Biochemist: What is the target, and where does the antibody sit?

Structural biologist: It is a CARD domain-containing protein from the common carp, Cyprinus carpio. The site is a mostly helical surface with hydrophobic and charged side chains. We have no binding measurements, so every structure and outcome here is a model's prediction.

Biochemist: The target sequence is MASTQQSAQEFLGNGHNLLTGSHLNCDPVIEALNQCKFFKTEDLNSIESADITQDKIKIILDLVISKGEEACYKFLKILDKKR

The starting Fv is VH: QVQLQQSGAELVKPGASVKLSCKASGYAQNSLFSYWVKQRPGQGLEWIGEIFILSGRTNFNEKFKSKATLTVDKSSSTAYMQLSSLTSEDSAVYYCTRNYGQEYWGQGTLVTVSA VL: DIQMTQSPASLSVSVGETVTITCRASENINNELAWYQQKQGKSPQLLVYAASNLADGVPSRFSGSGSGTQYSLKINSLQSEDFGSYYCQHEKGRLSTFGGGTKLEIK

Folding the sequences together gives this model.
């Protein structure tokens, strides 16, 4: 089977439901993104309004995807390097 | 165990091209990006560029845009860097790196350009 | 490209001394800065990421600090195994750049 090339935005969109259902620790990722000024204050307020982890992950992914390919690319670089 | 295995040393003539490989195993196979770094003898580190494995998208330091070409074979988890129009300034050790939970470095490949 | 100016280029010190190496970025890099150690003949190894976080297994005598355009690596009570070369690296934006390096030598 030939490899399928994917943009960062396509990768995040295709994996959205799986990532939303996973137990992902959002706090270190949010902190790293905020240090890089990735999210505006209103974005952060939306993320923090969620009561459960699945809702936070969904809001993060929806925001990142809505910001376009460059934002998705940067988001994935930060995730890939997260230690 | 070695997570990034680089190809062996190269002795090449000026004007030729060389293609270096970097095979990932274990957790390093799960990284989304592969990076390349140059180090001339007795000198510092220079960032060459990166490749996004899923799309083949690359970004390069301006110095290397016409020198280096990055590719990846997803089925073998192997990243490649081709260096073209070699000169003595290209004589160096070349490292590949990947990230997944931690940072992985290859052992380096020595390229010697000699007439 | 964002330029990284690292100083000093070399430093001759004795075991037990405290060393500070600095990096200045040509623009704000928002703590997206790493420090590496490279011993002779070996691949570089990560010491510090995100300006101040020690990588796993790195001794606590190492510390990173700074923000904006100015960053430092400090080595308290230098040990014999700490001699080698040190590099800072930024990854702000699409690109990355290393500092020129600091060779740390036995006095």
């Amino acid at each position: 089977m030939a490899s399928t090339q994917q943009s960062a935005q396509e990768f995040l969109g295709n994996g959205h439901n799986l990532l939303t259902g996973s137990h992902l620790n959002c706090d270190p990722v949010i902190e790293a993104l905020n240090q890089c000024k990735f999210f505006k204050t209103e974005d952060l307020n939306s993320i923090e309004s969620a009561d459960i982890t699945q809702d936070k992950i969904k809001i993060i992914l929806d925001l990142v995807i809505s910001k376009g390919e460059e934002a998705c690319y940067k988001f994935l670089k930060i995730l890939d390097k997260k230690r | 165990q070695v997570q990034l295995q680089q190809s062996g040393a190269e002795l090449v003539k000026p004007g030729a091209s060389v293609k270096l490989s970097c095979k990932a195993s274990g957790y390093a196979q799960n990284s989304l990006f592969s990076y390349w770094v140059k180090q001339r003898p007795g000198q510092g580190l220079e960032w060459i560029g990166e490749i996004f494995i899923l799309s083949g998208r690359t970004n390069f330091n301006e110095k290397f845009k016409s020198k280096a070409t990055l590719t990846v074979d997803k089925s073998s988890s192997t990243a490649y860097m081709q260096l073209s129009s070699l000169t003595s300034e290209d004589s160096a050790v070349y490292y590949c790196t990947r990230n997944y939970g931690q940072e992985y470095w290859g052992q380096g490949t020595l390229v010697t350009v000699s007439a | 490209d964002i330029q990284m100016t690292q100083s000093p280029a070399s430093l001759s010190v004795s075991v037990g001394e405290t060393v500070t190496i600095t990096c200045r970025a040509s623009e704000n890099i928002n703590n997206e800065l790493a420090w590496y150690q490279q011993k002779q003949g070996k691949s570089p190894q990560l010491l510090v990421y995100a300006a101040s976080n020690l990588a796993d297994g790195v001794p606590s005598r190492f510390s990173g600090s700074g923000s904006g355009t100015q960053y430092s690596l400090k080595i308290n009570s230098l040990q014999s195994e700490d001699f080698g070369s040190y590099y800072c690296q930024h990854e702000k934006g699409r690109l990355s750049t290393f500092g020129g390096g600091t060779k740390l030598e036995i006095k």

Numbering is sequential along each chain. Binder residues are marked VH or VL, and the rest belong to the target. Each step is compared with the parent sequence, the best design so far. What does VH p.Phe33Met do?

Structural biologist: It is predicted to destabilize the complex. VH Phe33, in CDR-H1, lies against Tyr73, Leu76, Lys77 and Asp80. With methionine the model cannot place the antibody reliably, so a flexible chain may be a poor substitute for the flat ring.

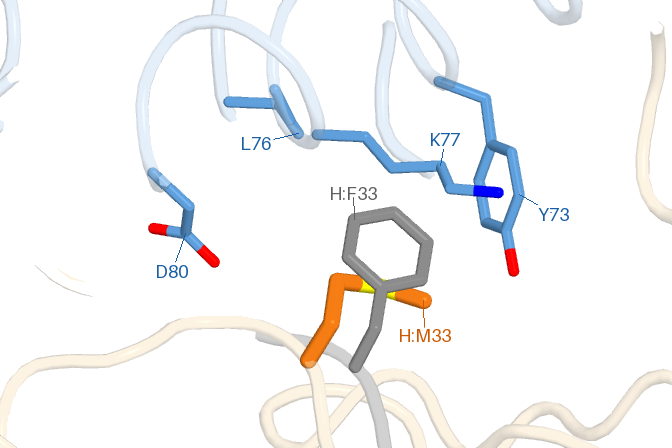
VH p.Phe33Met beside Tyr73, Leu76, Lys77 and Asp80, with the old side chain gray, the new one orange and target residues blue. Each close-up shows one of several predicted models, with close polar atoms joined by dashes; some don't hold up in repeat predictions, and the text doesn't count them.

Biochemist: And VH p.Asn99Gly, in CDR-H3?

Structural biologist: The modelled interaction is essentially unchanged, so the parent stays. Asparagine rests against Asp80 and Lys81, whereas glycine only grazes Asp80. New hydrogen bonds may compensate, joining the backbones of VH Tyr100 and Asp80, and VL Asn31 to the Gln35 backbone.

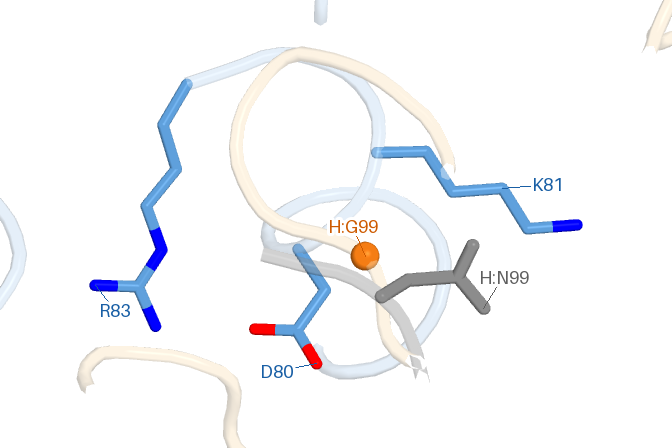
VH p.Asn99Gly with Asp80, Lys81 and Arg83.

Biochemist: What about VH p.Ser31Arg, in CDR-H1?

Structural biologist: It underperforms in silico. Serine only brushes Asp80. Arginine hydrogen-bonds to that residue's backbone but brings positive charge near Arg83. VH Tyr100 gains contact with Lys81, while VH Leu32 loses Leu76. Repulsion and lost hydrophobic contact probably outweigh the gains.

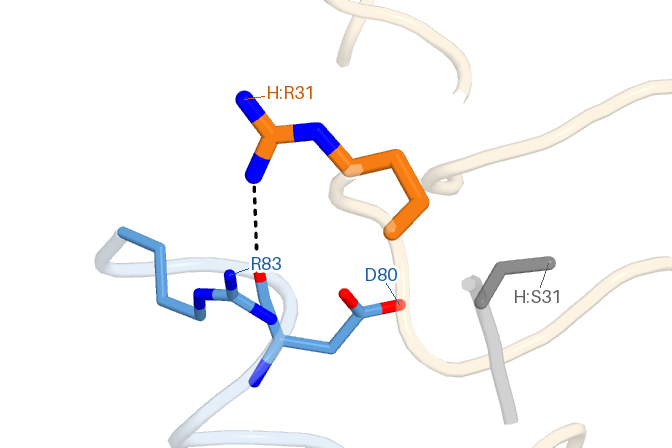
VH p.Ser31Arg with Asp80 and Arg83.

Biochemist: How does VH p.Phe33Val fare?

Structural biologist: It is less likely to bind, by the model. No dependable arrangement emerges, but short, branched valine presumably cannot cover the surface from Tyr73 to Asp80 as phenylalanine does.

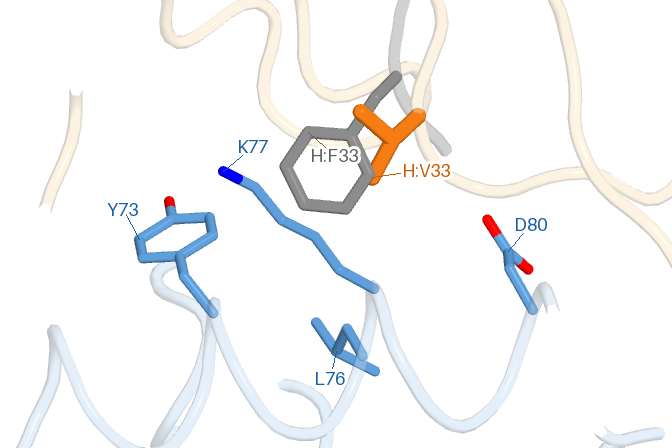
VH p.Phe33Val with Tyr73, Leu76, Lys77 and Asp80.

Biochemist: Suppose VH p.Ser31Leu and VH p.Phe33Tyr come together?

Structural biologist: The pair is predicted to bind much more weakly. Leucine adds bulk where serine skims Asp80, and tyrosine adds a hydroxyl to a ring already close against the target. The variant's placement is uncertain, and neither mutation can be singled out.

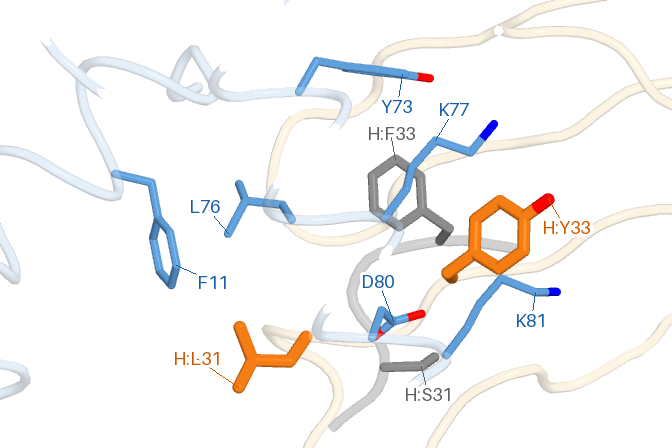
VH p.Ser31Leu and VH p.Phe33Tyr laid onto the parent's pose, with Phe11, Tyr73, Leu76, Lys77, Asp80 and Lys81.

Biochemist: What happens with VH p.Phe33Trp?

Structural biologist: The modelled interaction gets weaker. Tryptophan keeps Tyr73, Leu76 and Lys77 and hydrogen-bonds to Tyr73, but gives up Asp80. VH Phe52 also loses Leu76, although VL Asn31 and VL Ser52 gain hydrogen bonds to Gln35. The larger ring seems to fit at a cost to neighboring contacts.

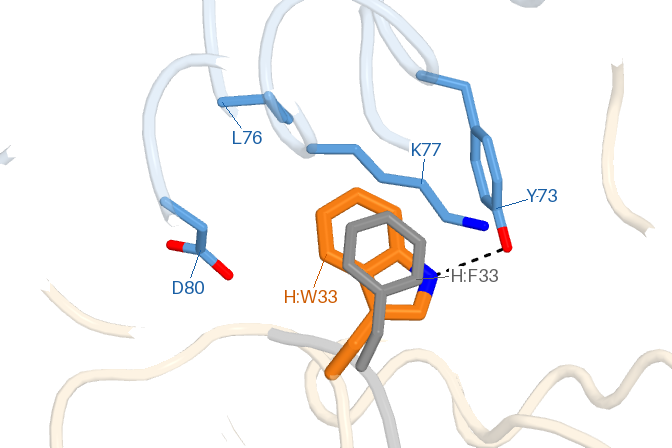
VH p.Phe33Trp with Tyr73, Leu76, Lys77 and Asp80.

Biochemist: And VH p.Asn99Asp with VH p.Gly101Asn?

Structural biologist: Together they are predicted to destabilize the complex. In the parent, VH Asn99 meets Asp80 and Lys81, and VH Gly101 lightly touches Asp80 and Arg83. Aspartate might repel Asp80, or asparagine might crowd the loop, but without a trustworthy structure both are guesses.

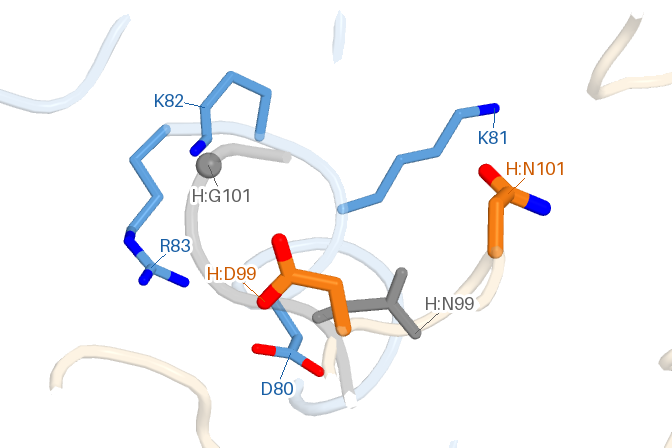
VH p.Asn99Asp and VH p.Gly101Asn with Asp80, Lys81, Lys82 and Arg83.

Biochemist: What does the model make of VH p.Phe33Leu?

Structural biologist: Binding becomes far less likely, by the model, and no convincing docking is found. Given methionine, valine and tryptophan too, I infer that the patch around Tyr73 and Leu76 favors phenylalanine's size and shape over hydrophobicity alone.

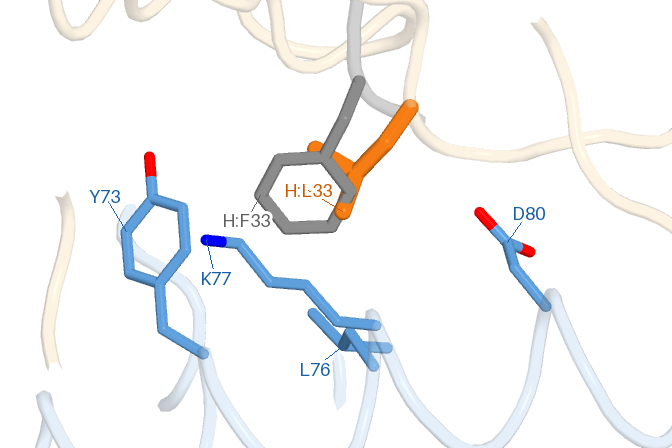
VH p.Phe33Leu with Tyr73, Leu76, Lys77 and Asp80.

Biochemist: How about VH p.Asn30Glu plus VH p.Leu32Asp, both in CDR-H1?

Structural biologist: That variant underperforms in silico. VH position 30 trades a faint contact with Asp80 for one with Arg83. Aspartate keeps leucine's backbone hydrogen bond to Asp80, but loses Leu76 and puts like charges together. That plausibly hurts, though the mutations are not separated. New contacts from VL Asn31 to Gln35 and VL Glu32 to Lys74 do not rescue it.

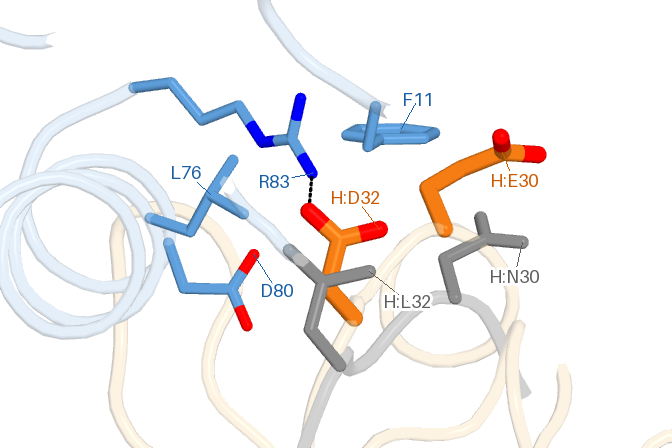
VH p.Asn30Glu and VH p.Leu32Asp with Phe11, Leu76, Asp80 and Arg83.

Biochemist: Next comes VH p.Glu50His with VH p.Gly101Leu.

Structural biologist: The modelled interaction gets much weaker. VH Glu50, in CDR-H2, forms a salt bridge with Lys77 and a hydrogen bond to Tyr73. Histidine removes the negative charge, while leucine adds bulk near Asp80 and Arg83. Either could matter, and the variant's position is too uncertain to say which.

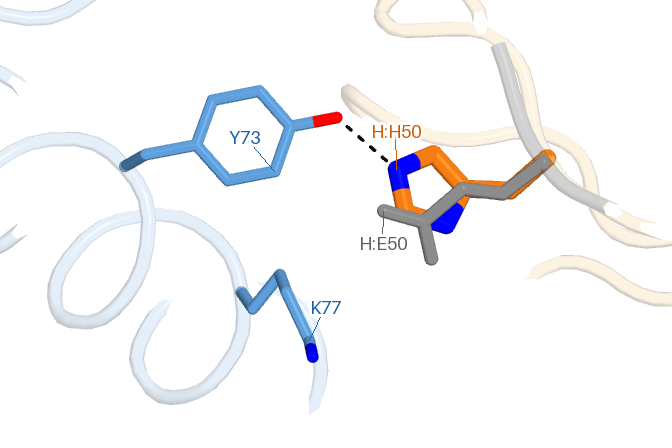
VH p.Glu50His with Tyr73 and Lys77.

Biochemist: And VH p.Phe33Arg with VL p.Arg94Lys?

Structural biologist: These are predicted to destabilize the complex severely, leaving no reliable pose. Arginine replaces the ring with a positive charge near Lys77, while the CDR-L3 mutation conserves charge at a position only marginally touching Lys77. I suspect the VH mutation, but this step cannot isolate it.

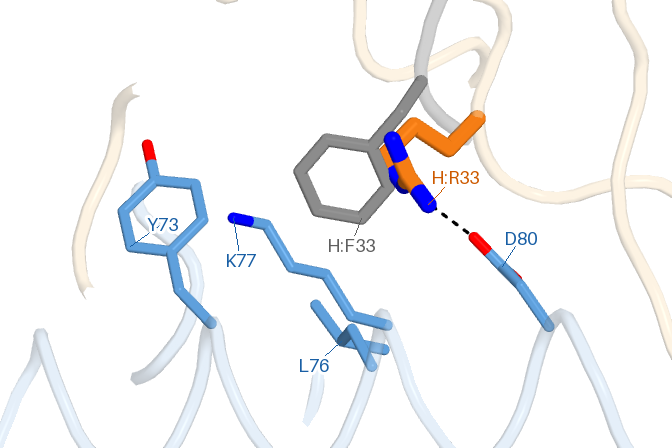
VH p.Phe33Arg with Tyr73, Leu76, Lys77 and Asp80.

Biochemist: What of VL p.Lys92His with VL p.Gly93Met, in CDR-L3?

Structural biologist: This design is predicted to bind more tightly and becomes the parent sequence. VL position 92 has no consistent target contact before or after. Glycine only grazes Lys77, whereas methionine settles against Lys74 and Ile78. Added nonpolar contact is a reasonable explanation, though the gain belongs to the pair.

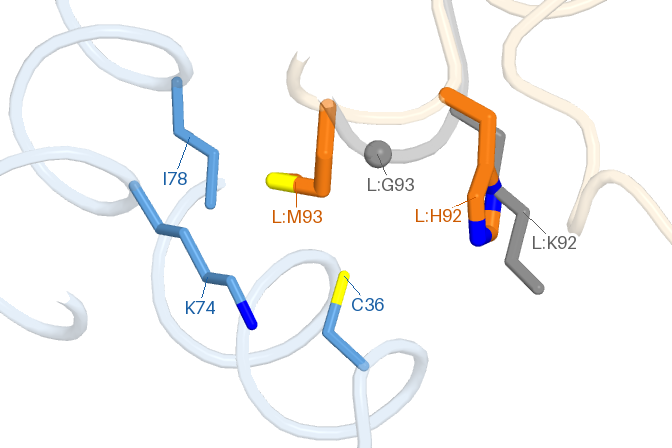
VL p.Lys92His and VL p.Gly93Met with Cys36, Lys74 and Ile78, the old binder laid onto the new pose.

Biochemist: On that parent, what does VH p.Ser55Ala do in CDR-H2?

Structural biologist: It outperforms in silico and is carried forward. Serine has a backbone hydrogen bond to Gln5, while alanine nestles against Gln6 and takes over the backbone pairing with it from VH Leu54. VH Phe52 gains Phe11, VH Arg57 gains Gln5, and VL Glu32 gains Lys74. The VH Glu50 hydrogen bond to Tyr73 and the VH Arg57 salt bridge with Glu70 disappear. Dropping the hydroxyl may let the loop seat better overall.

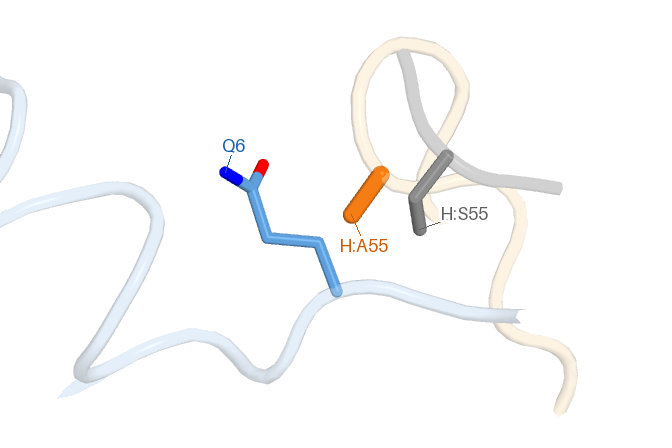
VH p.Ser55Ala with Gln6, the old binder laid onto the new pose.

Biochemist: Then VH p.Arg57Lys with VL p.Asn30Asp?

Structural biologist: Predicted binding stays about level, and neither is kept. Arginine leans on Gln5, while lysine only skims Gln5, Gln6 and Tyr73. In CDR-L1, asparagine brushes Gln35, Cys36 and Lys37, and aspartate brushes the latter two. These light contacts appear to tolerate modest changes.

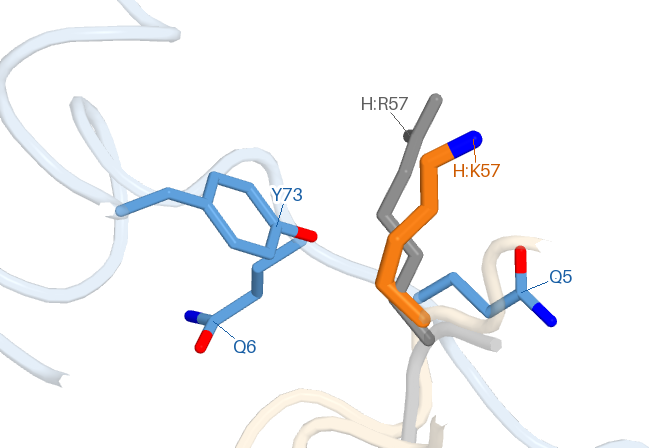
VH p.Arg57Lys with Gln5, Gln6 and Tyr73.

Biochemist: And VH p.Leu32Met?

Structural biologist: It performs about equally in silico, so leucine stays. Methionine keeps Leu76, Asp80 and the backbone hydrogen bond, and also reaches Leu18 and Leu79. VH Arg57 gains Gln6 and Ser7. The contacts do not explain why this brings no benefit.

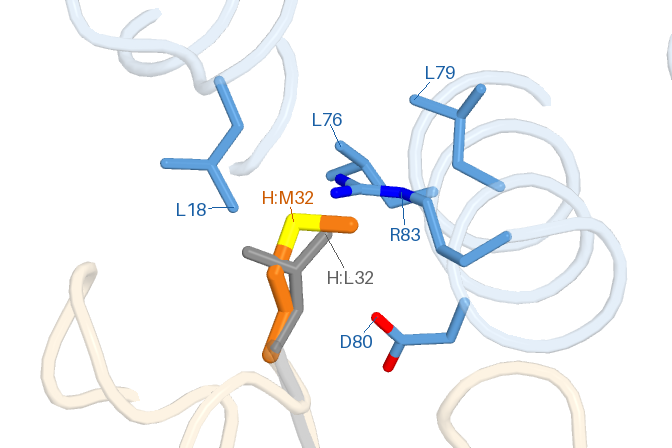
VH p.Leu32Met with Leu18, Leu76, Leu79, Asp80 and Arg83.

Biochemist: Which design is best overall?

Structural biologist: The one carrying VH p.Ser55Ala, VL p.Lys92His and VL p.Gly93Met. It is predicted to bind much more tightly than the start, with moderate confidence in its interface. Here VL Met93 lies against Glu70, so its exact partners are uncertain.

Its sequence is VH: QVQLQQSGAELVKPGASVKLSCKASGYAQNSLFSYWVKQRPGQGLEWIGEIFILAGRTNFNEKFKSKATLTVDKSSSTAYMQLSSLTSEDSAVYYCTRNYGQEYWGQGTLVTVSA VL: DIQMTQSPASLSVSVGETVTITCRASENINNELAWYQQKQGKSPQLLVYAASNLADGVPSRFSGSGSGTQYSLKINSLQSEDFGSYYCQHEHMRLSTFGGGTKLEIK

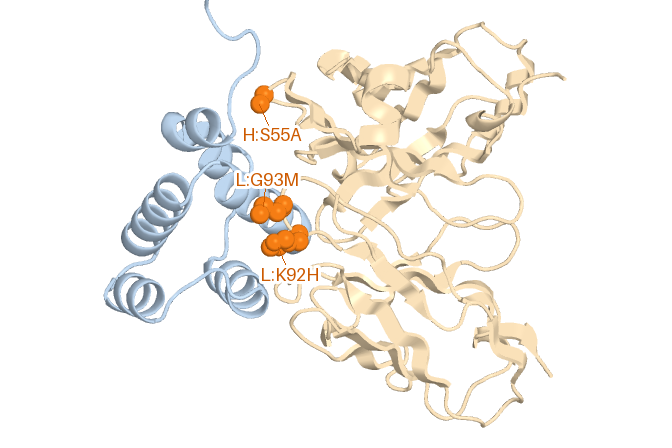
The final complex, with the target pale blue, the binder pale orange and side chains that differ from the start as orange spheres.

Biochemist: So what does this target want from a binder?

Structural biologist: The predictions favor a hydrophobic center: phenylalanine at VH 33 against Tyr73, Leu76 and Lys77, leucine or methionine at VH 32, and VH Phe52 and VH Leu54 against Phe11. Around it, VH Glu50, VL Glu32 and VL Glu91 pair with Lys77, Lys74 and Lys81, respectively, and VL Arg94 pairs with Glu70. At the edges, the model prefers alanine at VH 55, and histidine with methionine at VL 92 and 93.

The predictions argue against replacing VH Phe33 or putting arginine at VH 31, near Arg83. On the evidence of paired mutations only, they also discourage acids beside Asp80, losing the VH Glu50 charge and enlarging VH Gly101.